Scientist: The target is the RRM domain of human SR-related and CTD-associated factor 4.

Target sequence: TTLWVGQLDKRTTQQDVASLLEEFGPIESINMIPPRGCAYIVMVHRQDAYRALQKLSRGNYKVNQKSIKIAWALN

Starting nanobody sequence: EVQLVESGGGVVQPGGSLRLSCAASGFTSIPLFMYWYRQAAGIERELIASISSRGVTHYVDSVKGRFTISRDNSENTMYLQMNSLRAEDTGLYYCAALIPTNPYTTRNYWGQGTLVTVSS

A model of the two together, with the target as the first chain:
Amino acid sequence: TTLWVGQLDKRTTQQDVASLLEEFGPIESINMIPPRGCAYIVMVHRQDAYRALQKLSRGNYKVNQKSIKIAWALN
Amino acid sequence: EVQLVESGGGVVQPGGSLRLSCAASGFTSIPLFMYWYRQAAGIERELIASISSRGVTHYVDSVKGRFTISRDNSENTMYLQMNSLRAEDTGLYYCAALIPTNPYTTRNYWGQGTLVTVSS
């Protein structure tokens, strides 16, 4: 199951995205899509992805001082 | 080609110590995170410790105070110092690393594992 994180500032790096998600568990992959201001993340463990979505979707979390959105990735 | 090679496993008595190493090669960027997992027979692999490129560490409760993860970025090597070993620590220990492959893509890689047996 893949997470989508959007509304990323242009300066956001793979390290920034990794740091956002590290508290939830190990990461399998990150794919940054700079033209769209987003990233796709696969967590090693499915339950960690669910916890990340639950927590990060319910607050005003920021990366590089810009509020992010998080959702399950589509297709 | 990215390669992770574990070493340092062996047979040890309860209360003993072992130091595991994981040598990483075949990449152009330092790993963002490195991990130790263990797998007992018939059980899924479990994450036991992690360390970031800046040295920030995390441990599961069952190993806190007994195991210490460290890394040497100049040698691209991670270590796990295991003290006060117990029978339940027996298992196959894997290293894993989250490594950028280009400015936009980062992937996790696994080693083949090193066996630790704690028995009297």

Colleague: All structures and effects on binding here are computed, not measured.

Scientist: The first mutant is I to T at position 30 of the binder, in CDR1, where the isoleucine makes no lasting contact with the target. What happens?

Colleague: It is predicted to be neutral. Threonine makes no lasting contact either, which probably explains why. The starting design remains the baseline.

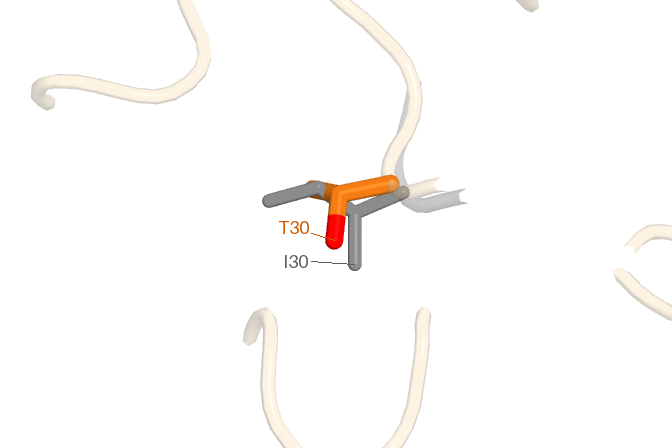
Close-up of I to T at binder position 30, with the old side chain gray and the new one orange; target residues, otherwise blue, are too distant to appear. In every panel, a dashed line is a polar contact in that particular model; a bond that most other predictions lack is treated as absent in the text.

Scientist: What about F to S at position 33? That CDR1 phenylalanine rests against the target's A18 and E22.

Colleague: The mutant outperforms in silico and becomes the baseline. Serine has no persistent partner, but the binder's L32 now reaches target Q14 and A18. Removing the ring may let this neighbor settle differently, though that need not be the cause of the gain.

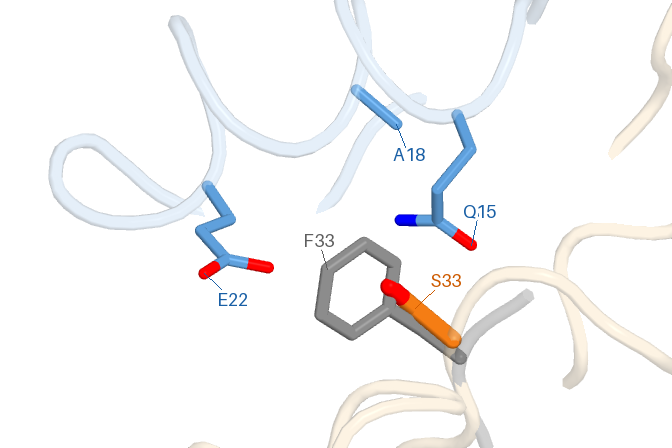
F to S at position 33, with target Q15, A18 and E22.

Scientist: In CDR2, S53 hydrogen-bonds to target Q15. How does S to R at position 53 fare?

Colleague: Predicted binding is about the same, so serine stays. Arginine only grazes Q15, suggesting that the hydrogen bond is dispensable.

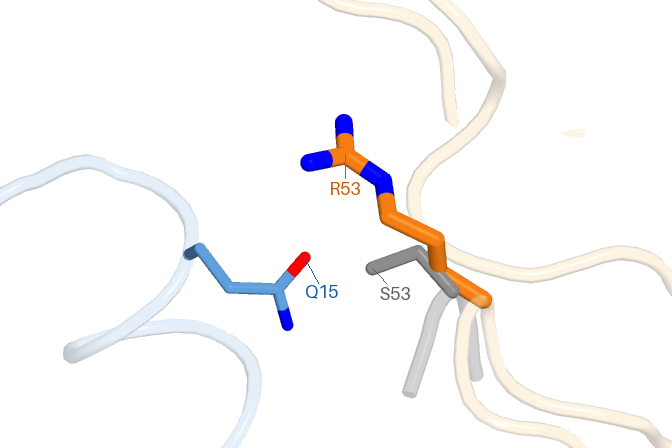
S to R at position 53, with target Q15.

Scientist: Take T to V at position 105 with N to Y at position 108, both in CDR3. The T105 backbone bonds to target Q14, while N108 lies against target E28 and pairs with its backbone.

Colleague: Together they are computed to be neutral and are not kept. V105 preserves the bond, and Y108 still touches E28 but without the backbone pairing. Elsewhere, some contacts with target Q14 and A18 disappear as others form with S19, E22 and V44, so gains may offset losses.

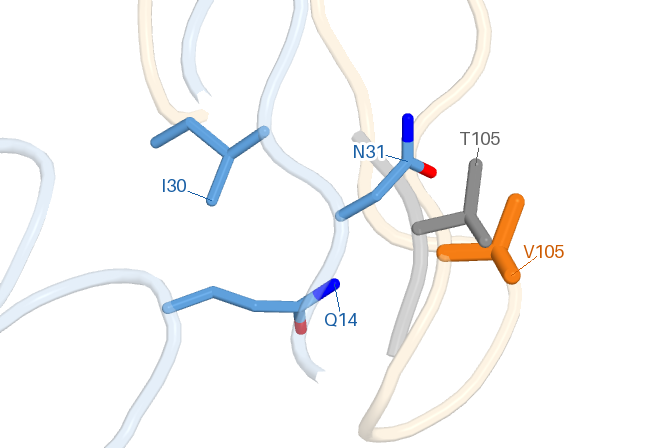
T to V at position 105, with target Q14, I30 and N31.

Scientist: The binder's L32, in CDR1, sits against target Q14, Q15 and A18. What does L to D at position 32 do?

Colleague: Predicted affinity decreases sharply. Aspartate only skims Q15 and A18, and CDR3 loses contacts with target Q14 and I30, although hydrogen bonds appear elsewhere. A short, charged side chain is costly to strip of water and probably cannot replace leucine's nonpolar packing on this helix.

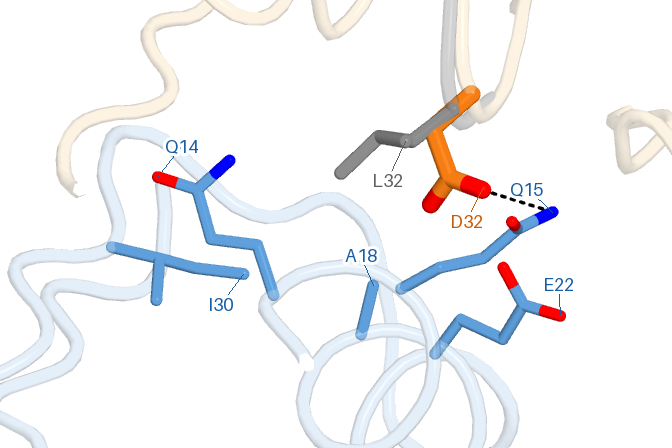
L to D at position 32, with target Q14, Q15, A18, E22 and I30.

Scientist: And S to Y at position 33, where the serine has no regular target partner?

Colleague: Predicted affinity is essentially unchanged, and serine remains. Tyrosine covers target A18 and E22, but binder L32 lets go of target Q14 and A18, and binder Y35 loses its bond to the target's I27 backbone. That may be an even trade. The contacts don't explain why tyrosine matches serine when phenylalanine does not.

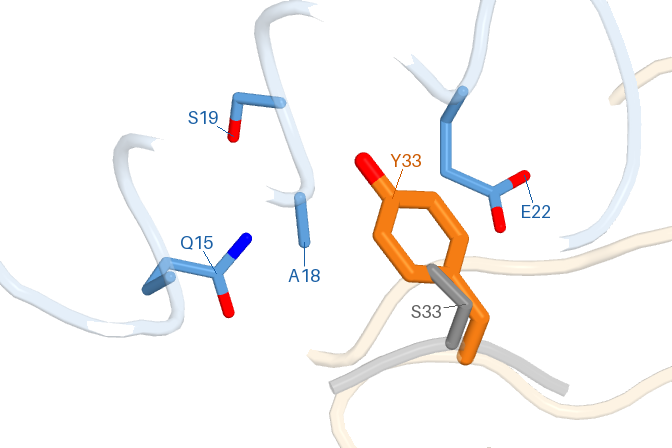
S to Y at position 33, with target Q15, A18, S19 and E22.

Scientist: How about L to Q at position 32, again replacing the leucine that meets target Q14, Q15 and A18?

Colleague: It underperforms in silico. Glutamine retains only A18, and binder T106 loses its bonds to target Q14. New hydrogen bonds from CDR2 do not make up the difference. Since an uncharged polar residue also falls short, the site appears to prefer a hydrophobic one.

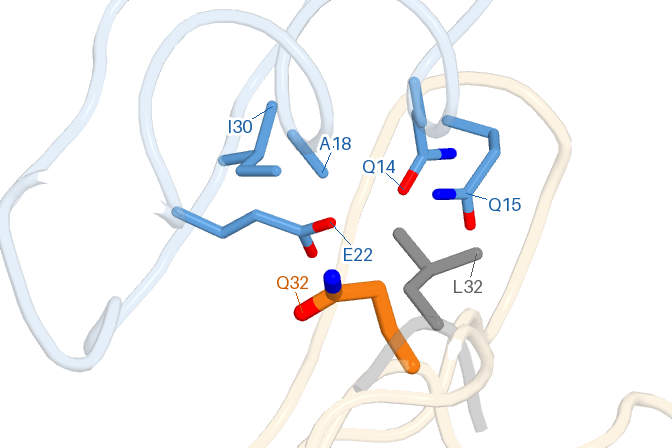
L to Q at position 32, with target Q14, Q15, A18, E22 and I30.

Scientist: In CDR3, T106 bonds to target Q14 through both side chain and backbone. It also leans on target I30 and pairs with its backbone. What follows from T to F at position 106?

Colleague: The substitution is predicted to be strongly deleterious. Phenylalanine keeps the I30 backbone pairing but merely rests on Q14, and binder N102 and T105 lose their Q14 bonds too. A bulky ring with no polar group likely disrupts the network around that glutamine.

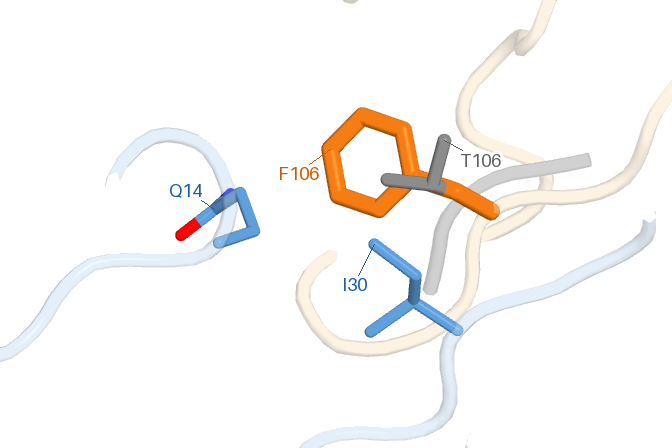
T to F at position 106, with target Q14 and I30.

Scientist: Consider P to L at position 100 plus Y to W at position 104, in the same loop. P100 brushes target Q14, while Y104 lies over target M32 and P34 and pairs with the M32 backbone.

Colleague: Predicted binding is weaker. Leucine packs against Q14, and tryptophan keeps tyrosine's contacts while adding a backbone bond to Q14. However, binder N102 and T105 lose theirs. The larger residues may shift the loop, but neither can be blamed individually.

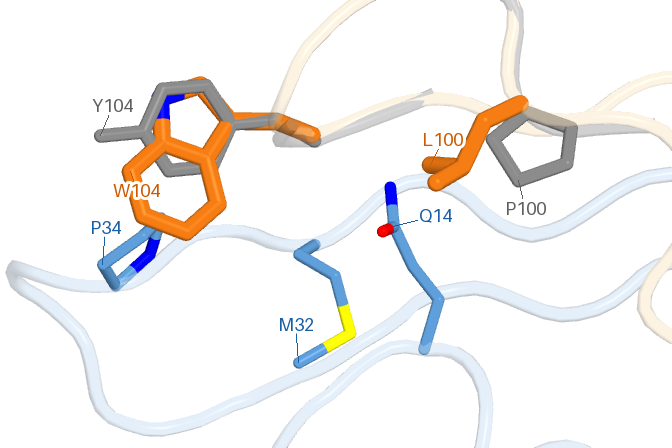
Y to W at position 104 and P to L at position 100, with target Q14, M32 and P34.

Scientist: What of T to G at position 105 with T to N at position 106? Both threonines bond to target Q14, and T106 also holds target I30.

Colleague: The pair is computed to be favorable and joins S33 in the baseline. G105 keeps the backbone bond to Q14, while the N106 side chain bonds to Q14 and the I30 backbone. Binder L47, S52 and R54 gain packing, though N108 releases target E28. Flexible glycine may help position asparagine's amide, which both donates and accepts hydrogen bonds, but their contributions can't be separated.

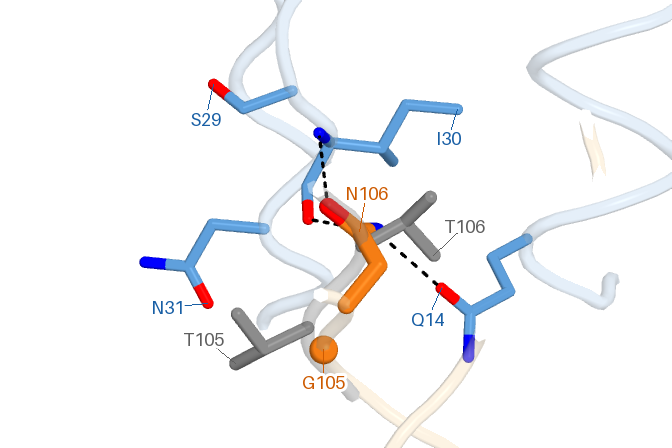
T to N at position 106 and T to G at position 105, with target Q14, S29, I30 and N31.

Scientist: S52 in CDR2 sits against target E22 and hydrogen-bonds to it. How does S to Y at position 52 compare?

Colleague: It underperforms by a wide margin in silico. Tyrosine still touches E22 but bonds to its backbone instead. Binder L47 and H58 lose their packing on target V44 and P26, respectively, and a new salt bridge from binder R54 to target D16 does not compensate. The ring may be too large here.

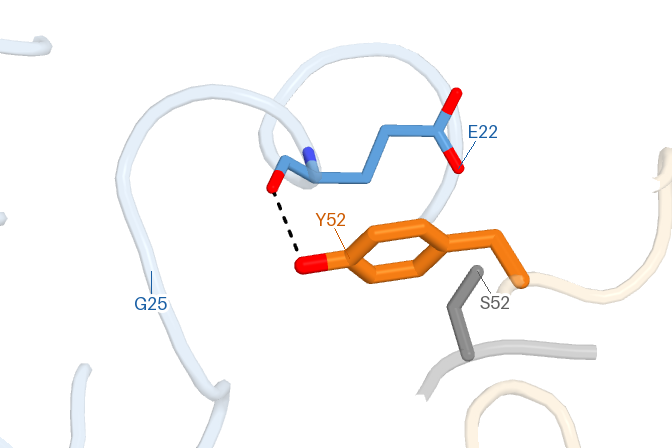
S to Y at position 52, with target E22 and G25.

Scientist: And L to V at position 98? This CDR3 leucine contacts the target strand at E28 and S29.

Colleague: Predicted binding is much weaker. Valine reaches only E28, and the binder's framework residue L47 comes away from target P26 and V44, despite some new packing elsewhere. Both side chains are hydrophobic, so leucine's length and shape probably matter.

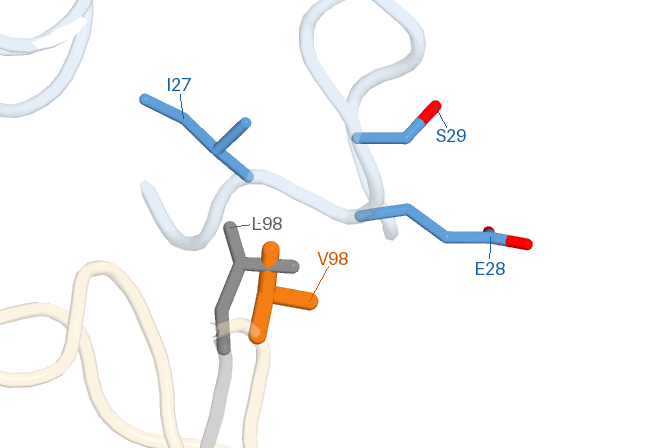
L to V at position 98, with target I27, E28 and S29.

Scientist: Now H to N at position 58 with Y to D at position 104. H58, in CDR2, bonds to the target's E22 backbone and touches E23, G25 and P26. Y104 engages target M32 and P34.

Colleague: The combination is predicted to be neutral, so the baseline stands. N58 retains only G25 and P26, while D104 keeps both the packing and the M32 backbone pairing. Position 104 may work largely through its backbone, with little need for a ring.

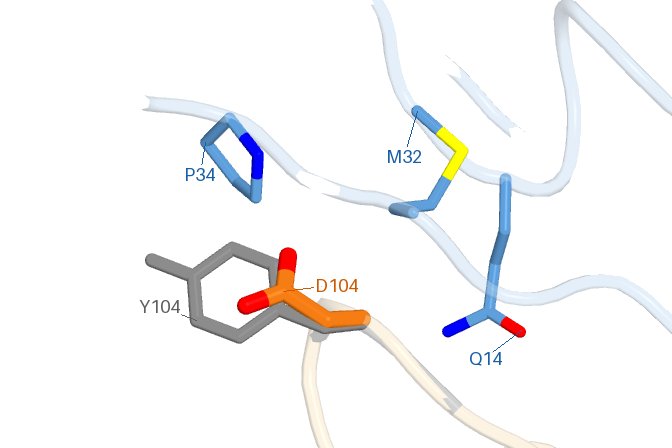
Y to D at position 104, with target Q14, M32 and P34.

Scientist: What about L to Q at position 32 with P to Q at position 103? In this baseline L32 touches target Q14 and Q15, and the backbone of P103, in CDR3, bonds to Q14.

Colleague: That is computed to be highly unfavorable. Both glutamines make only glancing contacts, and the backbone bond is gone. Q32 is already unfavorable alone in the earlier baseline. Losing proline's rigidity might also loosen the loop, but its share is uncertain.

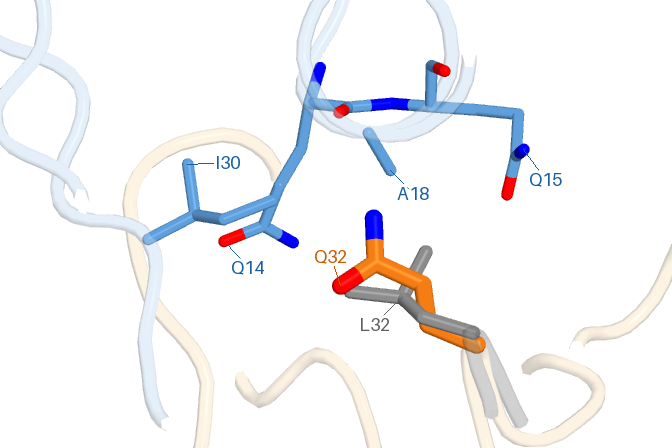
L to Q at position 32, with target Q14, Q15, A18 and I30.

Scientist: How does H to Q at position 58 do, given histidine's bond to the target's E22 backbone and its contacts with E23, G25 and P26?

Colleague: Predicted affinity decreases. Glutamine stays on G25 and P26 but moves its hydrogen bond to the E23 backbone. Its longer, flexible chain may fit this turn less well than a compact side chain.

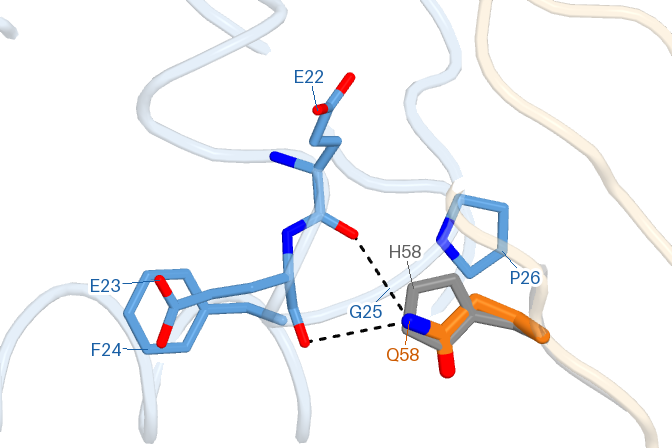
H to Q at position 58, with target E22 through P26.

Scientist: Then S to N at position 52, replacing the serine that touches and bonds to target E22?

Colleague: It is predicted to be severely deleterious. Asparagine keeps both kinds of contact, yet binder V56 loses its packing on E22, and binder H58 its bond to that backbone. As with tyrosine, extra bulk seems to unsettle the neighbors.

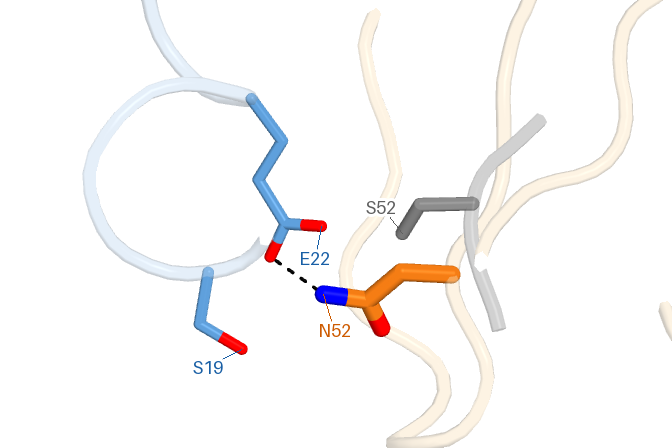
S to N at position 52, with target S19 and E22.

Scientist: Suppose S to Y at position 52 comes with R to H at position 54. S52 bonds to target E22, while its CDR2 neighbor R54 forms a salt bridge with E22 and both touches and bonds to target S19.

Colleague: Predicted affinity decreases steeply. Tyrosine lies on E22 and bonds to the target's G25 backbone. Histidine hardly reaches S19, and the salt bridge vanishes. Losing that charge pair could hurt, but Y52 alone already carries a large penalty, so histidine's effect is unclear.

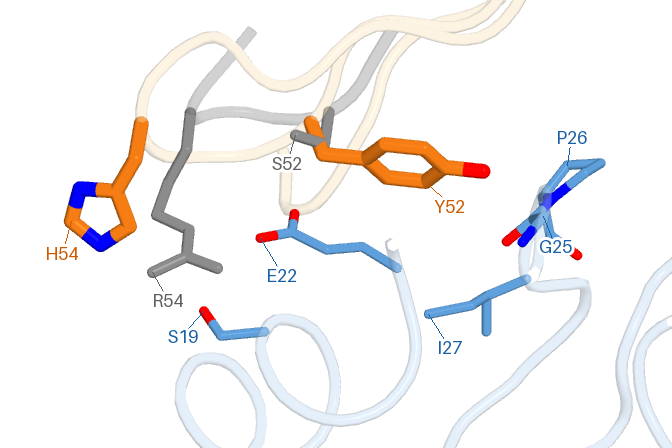
S to Y at position 52 and R to H at position 54, with target S19, E22, G25, P26 and I27.

Scientist: What happens with H to I at position 58, where histidine spans target E22, E23, G25 and P26?

Colleague: The mutant underperforms in silico. Isoleucine contacts only E23, and its branched, nonpolar shape may suit the G25 and P26 turn poorly. The lost hydrogen bond is unlikely to be the whole reason, since the neutral mutant containing N58 lacks it too.

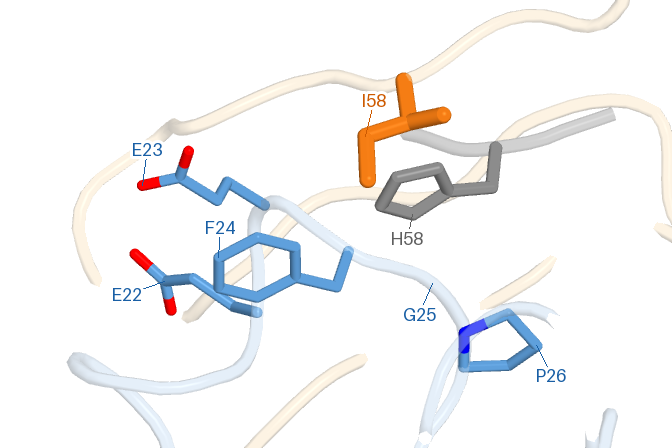
H to I at position 58, with target E22 through P26.

Scientist: And S to W at position 33, where the serine still has no stable target contact?

Colleague: Predicted affinity increases, and this becomes the baseline. Tryptophan stretches across target E22, G25, P26 and I27, while binder S50 and R54 gain packing on P26 and E22, respectively. The broad indole reaches a loop that phenylalanine and tyrosine do not engage in earlier baselines, which plausibly explains the gain.

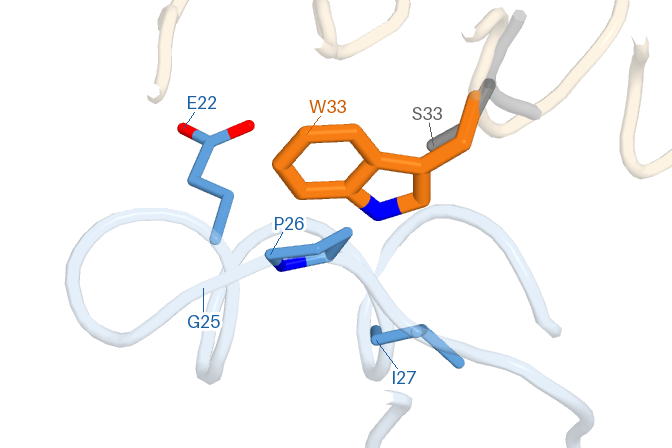
S to W at position 33, with target E22, G25, P26 and I27.

Scientist: Which design is best overall?

Colleague: That one, which carries F to W at position 33, T to G at position 105 and T to N at position 106. Its predicted binding is much stronger than the starting design's, and its interface is modelled with confidence.

Final sequence: EVQLVESGGGVVQPGGSLRLSCAASGFTSIPLWMYWYRQAAGIERELIASISSRGVTHYVDSVKGRFTISRDNSENTMYLQMNSLRAEDTGLYYCAALIPTNPYGNRNYWGQGTLVTVSS

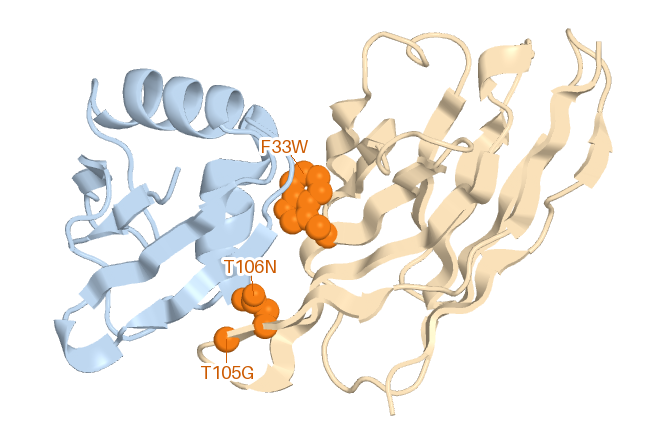
The whole final complex, with the target pale blue, the binder pale orange and the side chains that differ from the start as orange spheres.

Scientist: So what does this target want from a binder?

Colleague: Around target Q14, I30 and M32, the predictions favor a CDR3 that offers hydrogen bonds: backbone groups from binder positions 102 to 105, and a small polar side chain at 106, with asparagine doing best alongside glycine at 105. They favor leucine at binder position 32, against the target's Q14 and Q15, and at 98, against its I27 to S29.

Around target E22 and the following loop, they favor a broad tryptophan at binder position 33, a small serine at 52 and histidine at 58, with R54 supplying a salt bridge and Y35 and L47 covering target P26. Binder positions 30 and 53 tolerate the substitutions tried, as do 104 and 108 in certain pairs.

The predictions argue against polar or charged residues at binder position 32, larger ones at 52, glutamine or isoleucine at 58, a shorter chain at 98 and a bulky ring at 106. Overall, they favor side chains that fit their own patch of the target while leaving their neighbors well placed.